Target: phage tail assembly protein from Sphingomonas (possibly one domain of it), sequence MSVKADQVENLDEELVIVFKKPIDGPGGPYSQITIREPTADEIELWDKLSGVEADKKAISVVAGIPPAVAGKIPARDFYRAARRIGAFLS

Binder: an 87-residue minibinder, starting sequence SEALEKGLEALRDFVENVREAKEEIRELKRNGKSVKKWRKFELKRIEGYYDGFRNFFKEAIENGEAPEEVKDLLEELEDLREEIKAI

Here is the predicted structure of the unmutated complex.
């Protein structure tokens, strides 16, 4: 309702990404994901990977979705999700 | 080709994402927040994606088939990496 207040990026809050089209995959379809703060144990799962593989793993773990679904996320949404995960490390 | 066009679109989107991350990191630091872990994470992301994009476009650049924008964007990505490192 208060759209301006919700549009001010609070990097401490979870990010909900709503897809333009649902993504098919195991347990799906997936119409949205929620990017929450990772735990230290979770960070260890991807901290030695790099690039797309690191981001795909991180998103899969944090959003609770299969890697195959994470790999189908459109690039803009994919990069935005990865960026928020990085922001939680602040 | 269609693959080159889609690759260029992804590169544009990634560079824009890095521009936005840079500004967010600067803002957090200006507000007294620690950015050390996020900056390290982002620098690692940039390095991995840079290598991936460079490899994806390598043959096209060598053959003169890559759009000129590709080289400009890769150069900007290097500049952004240095800017983020200096925050």
């Amino acid at each position: 309702m208060s759209v301006k207040a919700d549009q001010v990026e609070n990097l401490d809050e979870e990010l909900v990404i709503v897809f333009k089209k649902p993504i098919d995959g195991p347990g799906g379809p997936y119409s949205q994901i929620t990017i929450r703060e990772p735990t230290a144990d979770e960070i260890e799962l991807w901290d030695k990977l790099s690039g797309v593989e690191a981001d795909k793993k991180a998103i899969s773990v944090v959003a609770g979705i299969p890697p195959a679904v994470a790999g189908k996320i459109p690039a803009r949404d994919f990069y935005r999700a990865a960026r928020r995960i990085g922001a939680f490390l602040s | 080709s269609e693959a080159l066009e889609k690759g260029l679109e992804a590169l544009r989107d990634f560079v824009e994402n890095v521009r936005e991350a840079k500004e967010e990191i600067r803002e957090l630091k200006r507000n007294g927040k620690s950015v050390k872990k996020w900056r390290k994470f982002e620098l690692k992301r940039i390095e991995g994606y840079y290598d991936g994009f460079r490899n994806f476009f390598k043959e096209a650049i060598e053959n003169g088939e890559a759009p000129e924008e590709v080289k400009d964007l890769l150069e900007e990505l290097e500049d952004l990496r240095e800017e983020i490192k200096a925050i």

Every structure and every binding effect below is a computer prediction, not a laboratory measurement.

## Trial 1

Two edits go into the starting binder, the first parent sequence: Val18Ala on helix 1 and Trp38Met on helix 2. How does the pair affect predicted binding?

Result: Predicted binding is sharply reduced, and the parent sequence stays. Before the edits, binder Trp38 packs against target Leu11, Gly86 and Ala87, while Val18 has no steady target contact. Afterwards the model cannot place the binder reliably, so no new contacts can be read. Losing the broad aromatic surface of Trp38 may matter, but the trial does not separate the two edits.

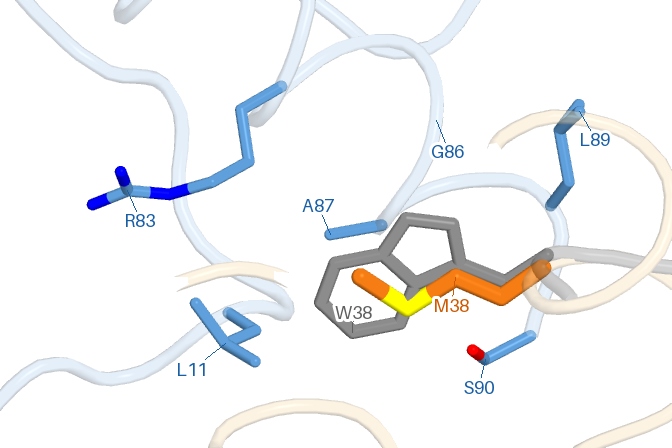
Close-up of Trp38Met, with the variant laid onto the earlier design's pose: old side chain gray, new one orange, and target residues Leu11, Arg83, Gly86, Ala87, Leu89 and Ser90 blue. Only one of the repeated predictions is pictured each time, with dashes for its possible hydrogen bonds; the text follows the consensus of the predictions, so the two can differ.

## Trial 2

Glu23Ala on helix 1 is combined with Lys33Arg in the loop between the binder's first two helices. What happens to predicted binding?

Result: It is improved, and both edits are carried forward into a new parent sequence. Lys33 only grazes target Asp12, whereas Arg33 forms a salt bridge with Asp12 and a hydrogen bond to Ser90. Ala23 lightly touches Val3 and Ala5, where Glu23 had no steady contact. Binder Glu24 also no longer sits close to the like-charged Glu9 of the target. Arginine's larger charged group probably suits this acidic, polar spot, though Glu23Ala may share the credit.

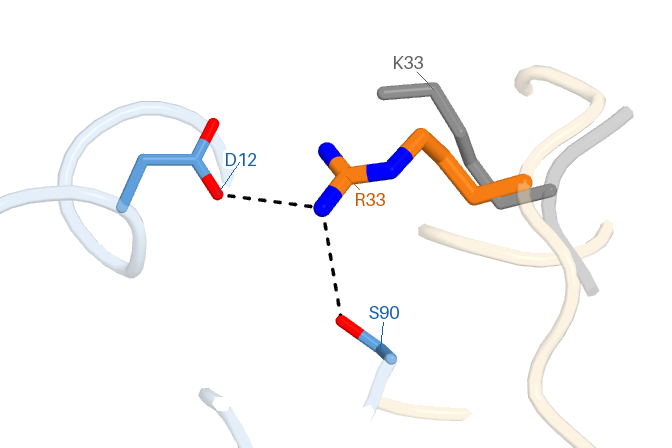
Close-up of Lys33Arg with target residues Asp12 and Ser90.

## Trial 3

A single edit, Phe41Tyr, adds a hydroxyl group to an aromatic ring on helix 2. Does predicted binding change?

Result: Yes, it is improved, and Tyr41 joins the parent sequence. Phe41 packs against target Gly86 and Leu89. Tyr41 keeps both contacts and adds a hydrogen bond to Trp46. Elsewhere, Lys44 loses its hydrogen bond to the backbone of Leu49, and Arg45 no longer packs against Asp55. The likely benefit is that tyrosine keeps the ring while gaining a polar group.

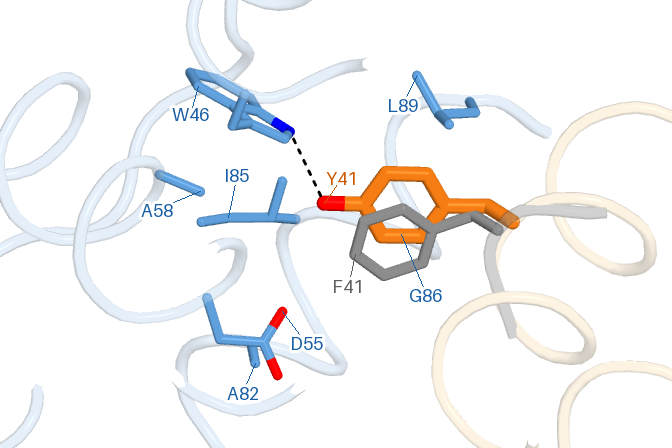
Close-up of Phe41Tyr with target residues Trp46, Asp55, Ala58, Ala82, Ile85, Gly86 and Leu89.

## Trial 4

Four edits are made together: Phe14Leu and Glu20Val on helix 1, and Tyr49Met and Phe53Tyr on helix 2. Do they help?

Result: Predicted binding is sharply reduced, so none is kept. Leu14 still packs on target Tyr79, as Phe14 did, and Tyr53 gains a hydrogen bond to the same residue. Val20 still packs on Arg83 but loses Glu20's salt bridge. Met49 keeps Val52 and Tyr79 but gives up Gly51 and both the packing and the hydrogen bond to Asp55. The lost charge pairing and polar contact may outweigh the gain, but the edits cannot be ranked.

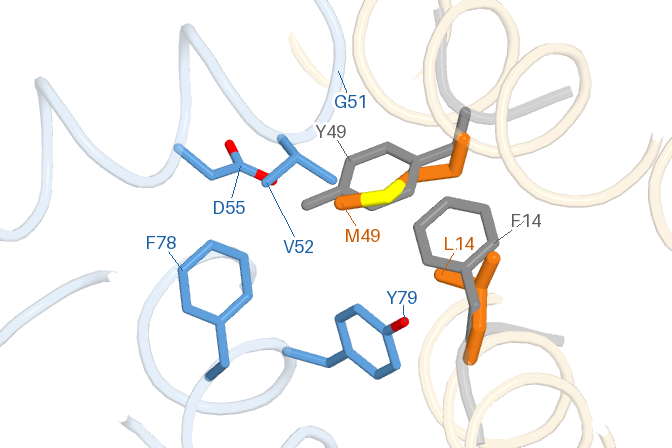
Close-up of Tyr49Met and Phe14Leu with target residues Gly51, Val52, Asp55, Phe78 and Tyr79.

## Trial 5

Position 49 on helix 2 is edited alone: Tyr49His. Can histidine stand in for tyrosine?

Result: Predicted binding is essentially unchanged, and the parent sequence keeps Tyr49. His49 still packs against target Gly51, Val52 and Tyr79 and still hydrogen-bonds to Asp55, losing only the packing on Asp55. Nearby, Tyr41 trades its hydrogen bond to Trp46 for one to the backbone of Ala82. Both side chains are aromatic and can hydrogen-bond, which plausibly explains the near tie.

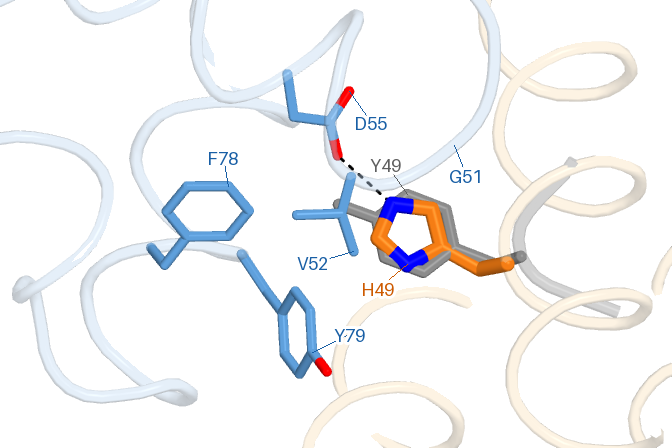
Close-up of Tyr49His with target residues Gly51, Val52, Asp55, Phe78 and Tyr79.

## Trial 6

In the loop beside Arg33, the edit is Ser34Asn. How much does this position matter?

Result: Little, by this test: predicted binding holds level, and the parent sequence is retained. Ser34 makes only slight contact with target Ser90, and so does Asn34. Swapping one small polar side chain for a slightly larger one probably changes little where contact is so light.

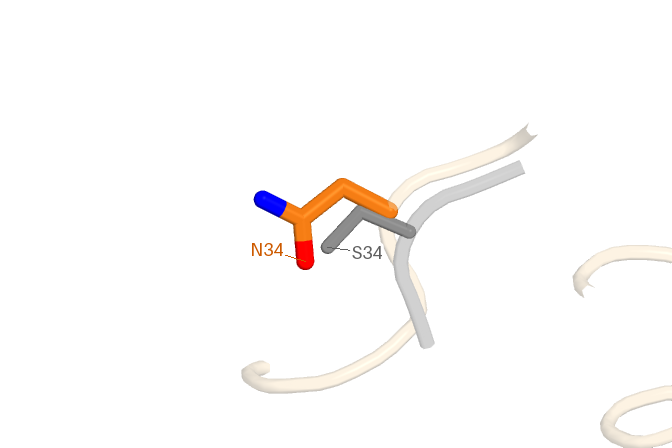
Close-up of Ser34Asn, with no target residue close enough to be drawn.

## Trial 7

Two helix 2 edits are paired: Lys37Ser and Tyr49Gln. What do they do to predicted binding?

Result: They leave it sharply reduced, and the parent sequence stands. Ser37 still packs on target Leu89, as Lys37 did. Gln49 merely brushes Val52, Asp55 and Tyr79, whereas Tyr49 packs on all three and on Gly51, with a hydrogen bond to Asp55. Glutamine is polar but has no ring, which may be why it covers this patch poorly. The pairing still leaves a share of the loss possibly due to Lys37Ser.

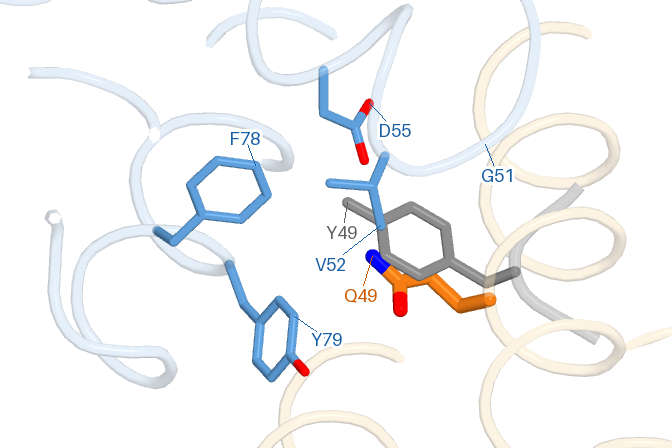
Close-up of Tyr49Gln with target residues Gly51, Val52, Asp55, Phe78 and Tyr79.

## Trial 8

Helix 1 receives two lysines, through Glu20Lys and Leu28Lys. Is added positive charge welcome here?

Result: Apparently not, as predicted binding is sharply reduced and both edits are dropped. Glu20 forms a salt bridge with target Arg83; Lys20 instead brings a like charge close to it. Leu28 packs on Val8 and Leu11, contacts that Lys28 exchanges for hydrogen bonds to the backbone of Ala87 and Leu89. Arg33 also loses its contacts with Asp12 and Ser90. Repulsion at Arg83 is a reasonable suspect, though the two lysines are not tested apart.

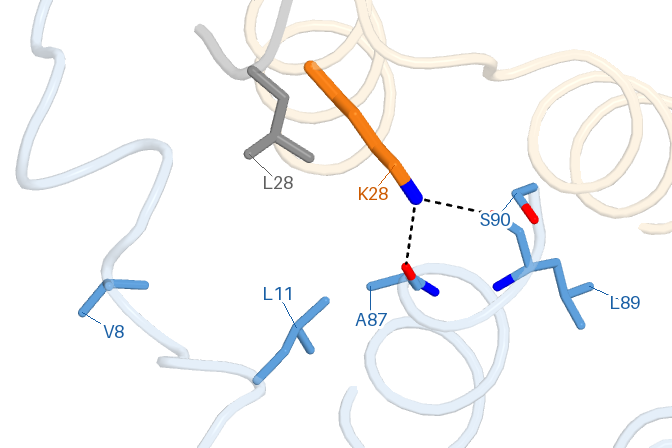
Close-up of Leu28Lys with target residues Val8, Leu11, Ala87, Leu89 and Ser90.

## Trial 9

Tyr49Ser, made alone, puts a very small polar side chain at position 49 on helix 2. Is that enough?

Result: No. Predicted binding is reduced, though less severely than in Trial 7, and Tyr49 remains in the parent sequence. Ser49 only skims target Gly51, Val52 and Asp55, losing Tyr79 and the hydrogen bond to Asp55. Ala10's backbone hydrogen bond to Tyr79 disappears too. Serine is probably too small to fill the space tyrosine occupies.

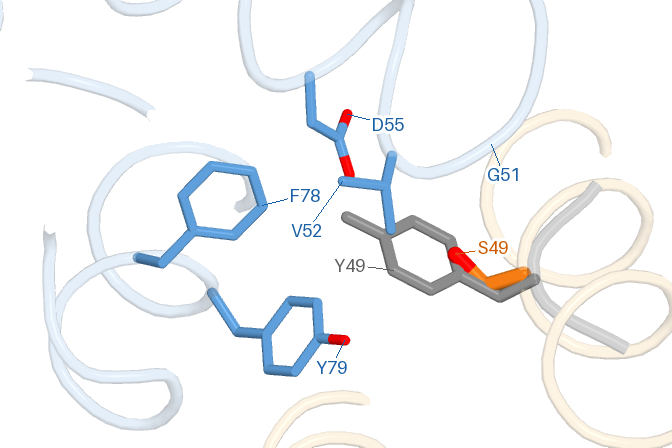
Close-up of Tyr49Ser with target residues Gly51, Val52, Asp55, Phe78 and Tyr79.

## Trial 10

Four edits arrive at once: Arg33Asp and Ser34Leu in the loop, and Lys37Met and Tyr49Trp on helix 2. Where does predicted binding go?

Result: It is sharply reduced, and the parent sequence is kept. No dependable pose emerges, so the new side chains' contacts are unknown. What is at stake is clearer: Arg33 pairs with target Asp12 and hydrogen-bonds to Ser90, Lys37 packs on Leu89, and Tyr49 holds Asp55 and its neighbors. Placing Asp33 near Asp12 would set two negative charges together, a likely problem, but the other three edits could also contribute.

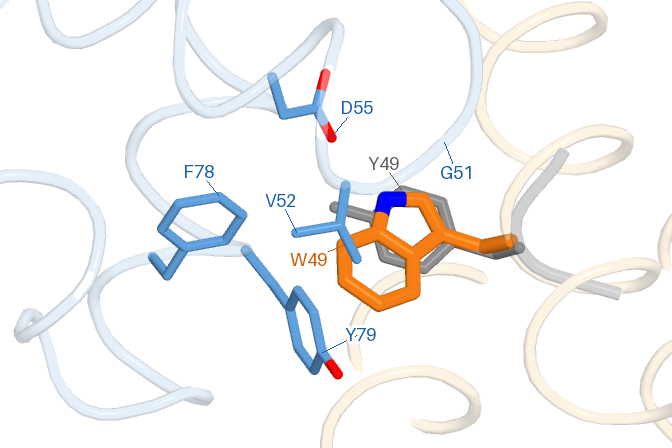
Close-up of Tyr49Trp, with the variant laid onto the earlier design's pose, and target residues Gly51, Val52, Asp55, Phe78 and Tyr79.

## Trial 11

This set combines Ala10Asp on helix 1, Ser34Asn in the loop, and Trp38Met and Tyr49His on helix 2. Three of the four have appeared before. What do they do together?

Result: Predicted binding is improved, and all four edits enter the new parent sequence. Met38 drops Trp38's contact with target Leu11 but keeps Gly86, Ala87 and Ser90. Asp10 lightly touches Ala75 and Tyr79, replacing Ala10's backbone hydrogen bond to Tyr79. His49 keeps its hydrogen bond to Asp55, and Tyr41 now bonds to the backbone of Ala82. Ser34Asn and Tyr49His each made no difference alone, so the gain may lie with the other two edits or with the combination. The contacts do not settle which.

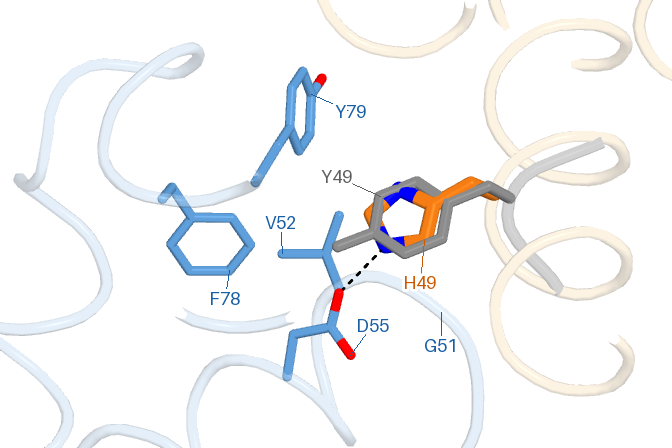
Close-up of Tyr49His with target residues Gly51, Val52, Asp55, Phe78 and Tyr79.

## Trial 12

Helix 2 is edited twice, with Glu42Lys and Lys44Leu. Can these charges be altered?

Result: Not together: predicted binding is sharply reduced, and the parent sequence survives intact. Glu42 lies lightly against target Ala82, Arg83 and Gly86, while Lys44 hydrogen-bonds to the backbone of Asp47 and Leu49. The variant has no trustworthy pose. Leucine's side chain cannot hydrogen-bond, and Lys42 would bring positive charge toward Arg83, so either edit could plausibly hurt.

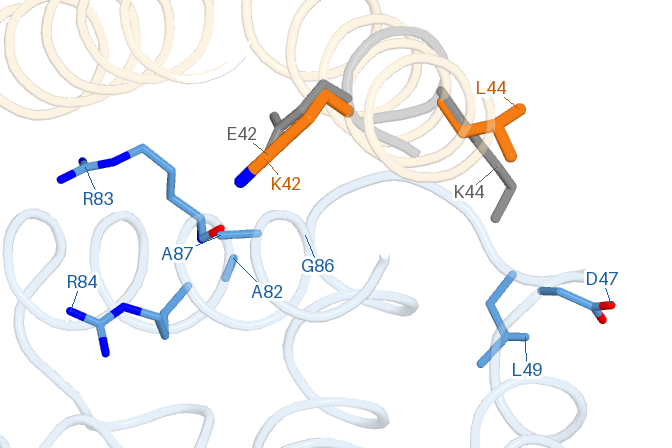
Close-up of Lys44Leu and Glu42Lys, with the variant laid onto the earlier design's pose, and target residues Asp47, Leu49, Ala82, Arg83, Arg84, Gly86 and Ala87.

## Trial 13

Glu42Ser now tests position 42 on its own. Does such a lightly engaged glutamate matter?

Result: It seems to, since predicted binding is reduced and Glu42 stays in the parent sequence. Ser42 has no steady target contact, where Glu42 grazed Ala82, Arg83 and Gly86. The change is felt further away: Glu24 no longer packs on Leu11 and Arg83, and Arg33 loses its salt bridge with Asp12. Removing a negative charge near Arg83 is one plausible cause.

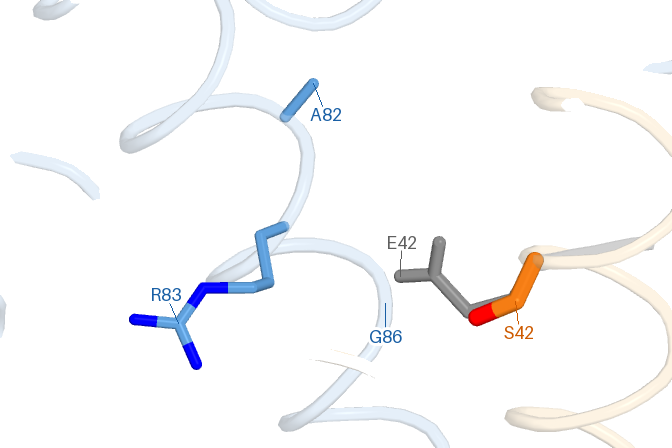
Close-up of Glu42Ser with target residues Ala82, Arg83 and Gly86.

## Trial 14

Two charged residues on helix 2 become greasy ones: Glu42Leu and Arg45Ile. How does the interface respond?

Result: Predicted binding is sharply reduced, and neither edit is adopted. In the parent sequence, Arg45 packs on target Asp55 and Ala82, and Glu42 touches the area around Arg83. With the edits, the binder has no well-defined placement. Each replacement removes a charge lying near an opposite charge on the target, which probably counts against the pair, although their shares are unknown.

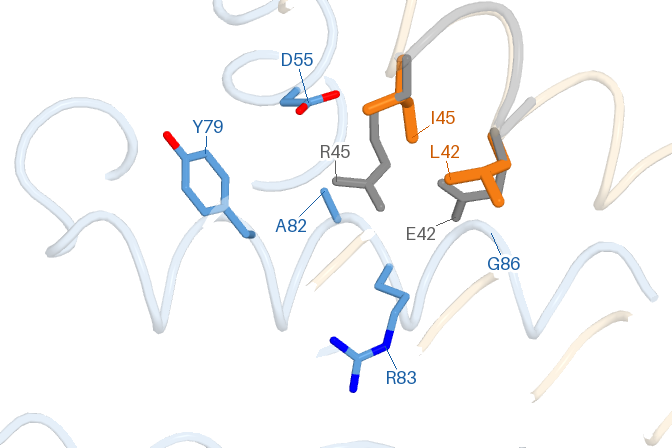
Close-up of Arg45Ile and Glu42Leu, with the variant laid onto the earlier design's pose, and target residues Asp55, Tyr79, Ala82, Arg83 and Gly86.

## Trial 15

Phe53Tyr, part of the set in Trial 4, is now made alone near the end of helix 2. What does one extra hydroxyl do?

Result: Predicted binding is sharply reduced, so Phe53 is retained. This happens even though Tyr53 gains a hydrogen bond to target Tyr79, which Phe53 barely reaches. Other contacts slip: Met38 no longer packs on Gly86, Lys44 loses the backbone of Leu49, and Tyr41 swaps the backbone of Ala82 for Trp46. These shifts do not fully explain so large a drop.

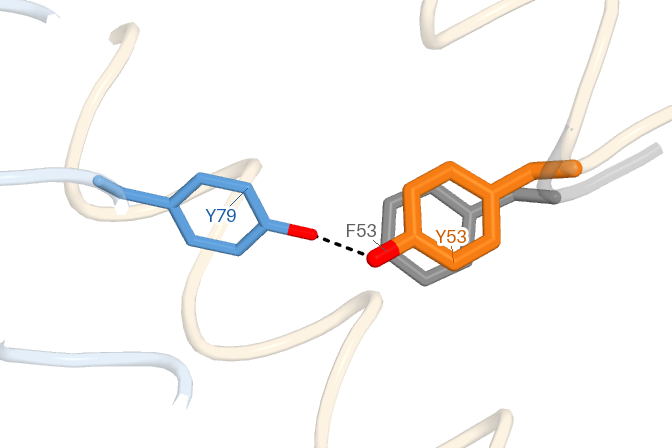
Close-up of Phe53Tyr with target residue Tyr79.

## Trial 16

Helix 2 takes one larger and one smaller side chain, Tyr41Trp and His49Ser. Do they balance out?

Result: They do not; predicted binding is sharply reduced and the parent sequence holds. Trp41 keeps all of Tyr41's contacts, including the hydrogen bond to the backbone of Ala82, and adds packing on target Trp46 and Ala58. Ser49, however, has no steady contact, giving up Gly51, Val52, Tyr79 and Asp55. Serine's small size fits the result of Trial 9, but Trp41 may also contribute.

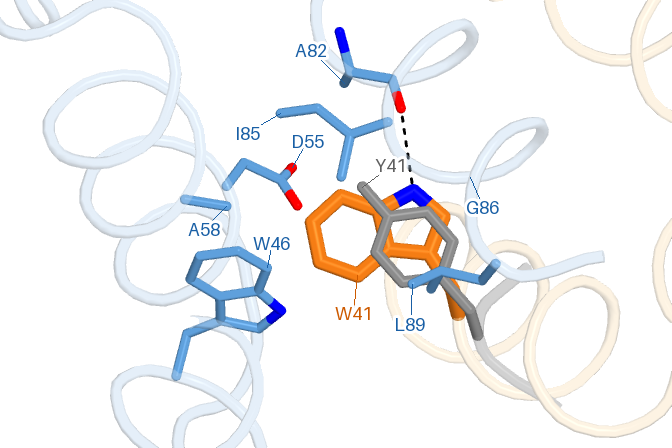
Close-up of Tyr41Trp with target residues Trp46, Asp55, Ala58, Ala82, Ile85, Gly86 and Leu89.

## Trial 17

Four edits are spread over all three helices: Leu28Ala on helix 1, Lys44Ser and His49Tyr on helix 2, and Arg81Lys on helix 3. What is the combined effect?

Result: Sharply reduced predicted binding, with no edit kept. Leu28 packs on target Leu11, Lys44 hydrogen-bonds to the backbone of Asp47 and Leu49, and Arg81 touches nothing steadily. The model finds no convincing pose for the variant. Shortening both Leu28 and Lys44 probably sacrifices contact, whereas Tyr49 served well in an earlier parent sequence. The set cannot be untangled further.

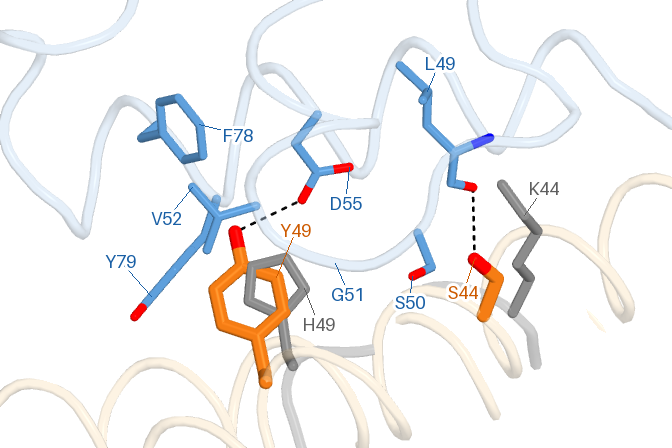
Close-up of His49Tyr and Lys44Ser with target residues Leu49, Ser50, Gly51, Val52, Asp55, Phe78 and Tyr79.

## Trial 18

Glu24Met on helix 1 joins Tyr41Asn on helix 2. Can both positions tolerate the swap?

Result: As a pair, no: predicted binding is sharply reduced, and the parent sequence remains. Glu24 makes a salt bridge with target Arg83 and packs on Leu11, despite lying close to the like-charged Glu9. Tyr41 packs on Ala82, Ile85, Gly86 and Leu89. The variant's pose is too uncertain to read. Methionine has no charge to offer Arg83 and asparagine has no ring, so either loss could matter.

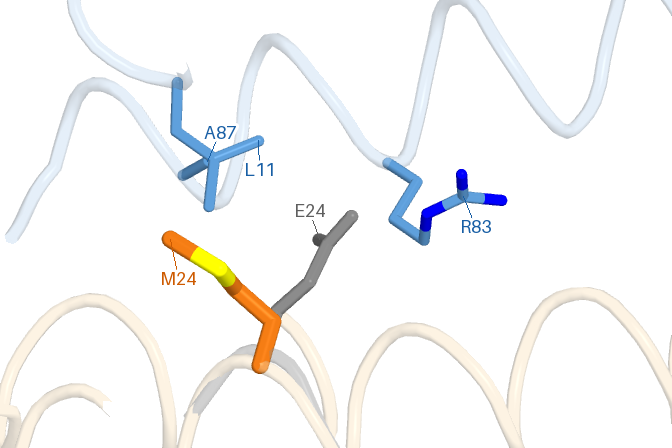
Close-up of Glu24Met, with the variant laid onto the earlier design's pose, and target residues Leu11, Arg83 and Ala87.

## Trial 19

The edits are Arg33His and Asn34Lys in the loop, with Lys37Arg and Tyr41Gln on helix 2. What follows?

Result: Predicted binding is sharply reduced, and the parent sequence is unchanged. Arg33 has a salt bridge with target Asp12 and a hydrogen bond to Ser90, and Tyr41 covers Ala82 through Leu89. Asn34 and Lys37 make only faint contact. The edited binder cannot be positioned with confidence. Losing Tyr41's ring is a plausible contributor, but four simultaneous edits leave the cause open.

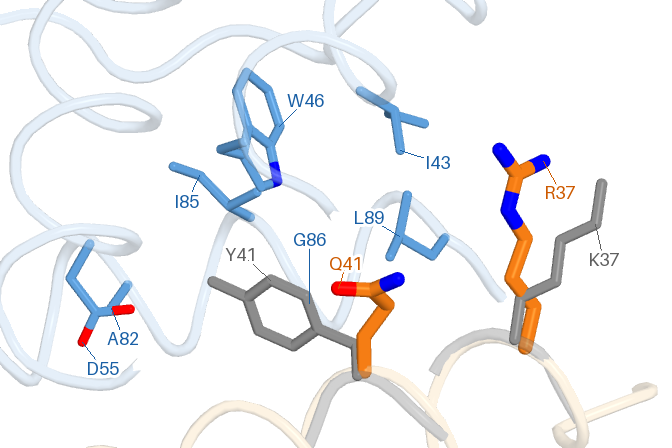
Close-up of Tyr41Gln and Lys37Arg, with the variant laid onto the earlier design's pose, and target residues Ile43, Trp46, Asp55, Ala82, Ile85, Gly86 and Leu89.

## The overall best

The best design is the parent sequence formed in Trial 11, with predicted binding greatly improved over the start: SEALEKGLEDLRDFVENVREAKAEIRELKRNGRNVKKMRKYELKRIEGHYDGFRNFFKEAIENGEAPEEVKDLLEELEDLREEIKAI

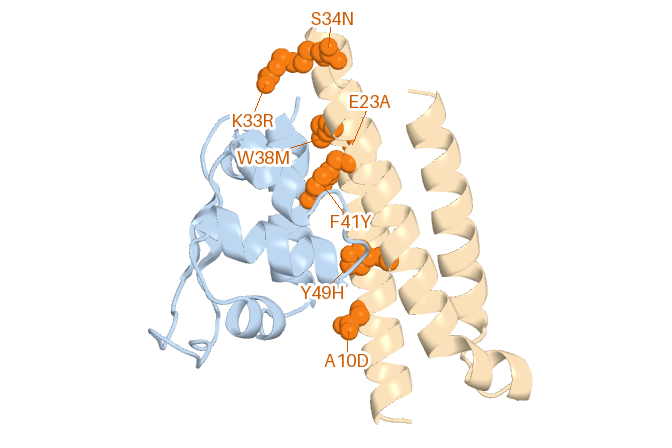
The whole final complex, target pale blue and binder pale orange, with the side chains that differ from the start as orange spheres.

## What this target wants from a binder

The predictions favor negative charge on the binder facing the target's arginines. Asp13 pairs with Arg76, while Glu20 and Glu24 pair with Arg83. Replacements at 20 and 24 appear only in failed combinations, so their separate costs are unknown. Glu42 has firmer support, since serine there is worse on its own.

Position 33 favors arginine, which reaches Asp12 and Ser90, though its gain came alongside Glu23Ala. Position 41 favors tyrosine, the clearest single gain over phenylalanine. Position 49 favors an aromatic side chain that can hydrogen-bond to Asp55: tyrosine and histidine rank alike, and serine alone is worse. Tryptophan at either position appears only in failed sets.

Leu28 offers a greasy contact for Leu11, Lys44 reaches the backbone of Asp47 and Leu49, and Arg45 lies against Asp55. Keeping all three is the cautious choice, though none was edited alone. Phe53 is best left as it is, for reasons the contacts do not make clear. Position 38 depends on its surroundings: methionine appears in both a losing and a winning set. Position 34 tolerates serine or asparagine.

What to avoid, on these predictions, is positive charge near Arg83, negative charge near Asp12, and small or ringless side chains at position 49. An added hydrogen bond is no guarantee either, as Phe53Tyr shows. Whether any of these designs really binds remains unknown.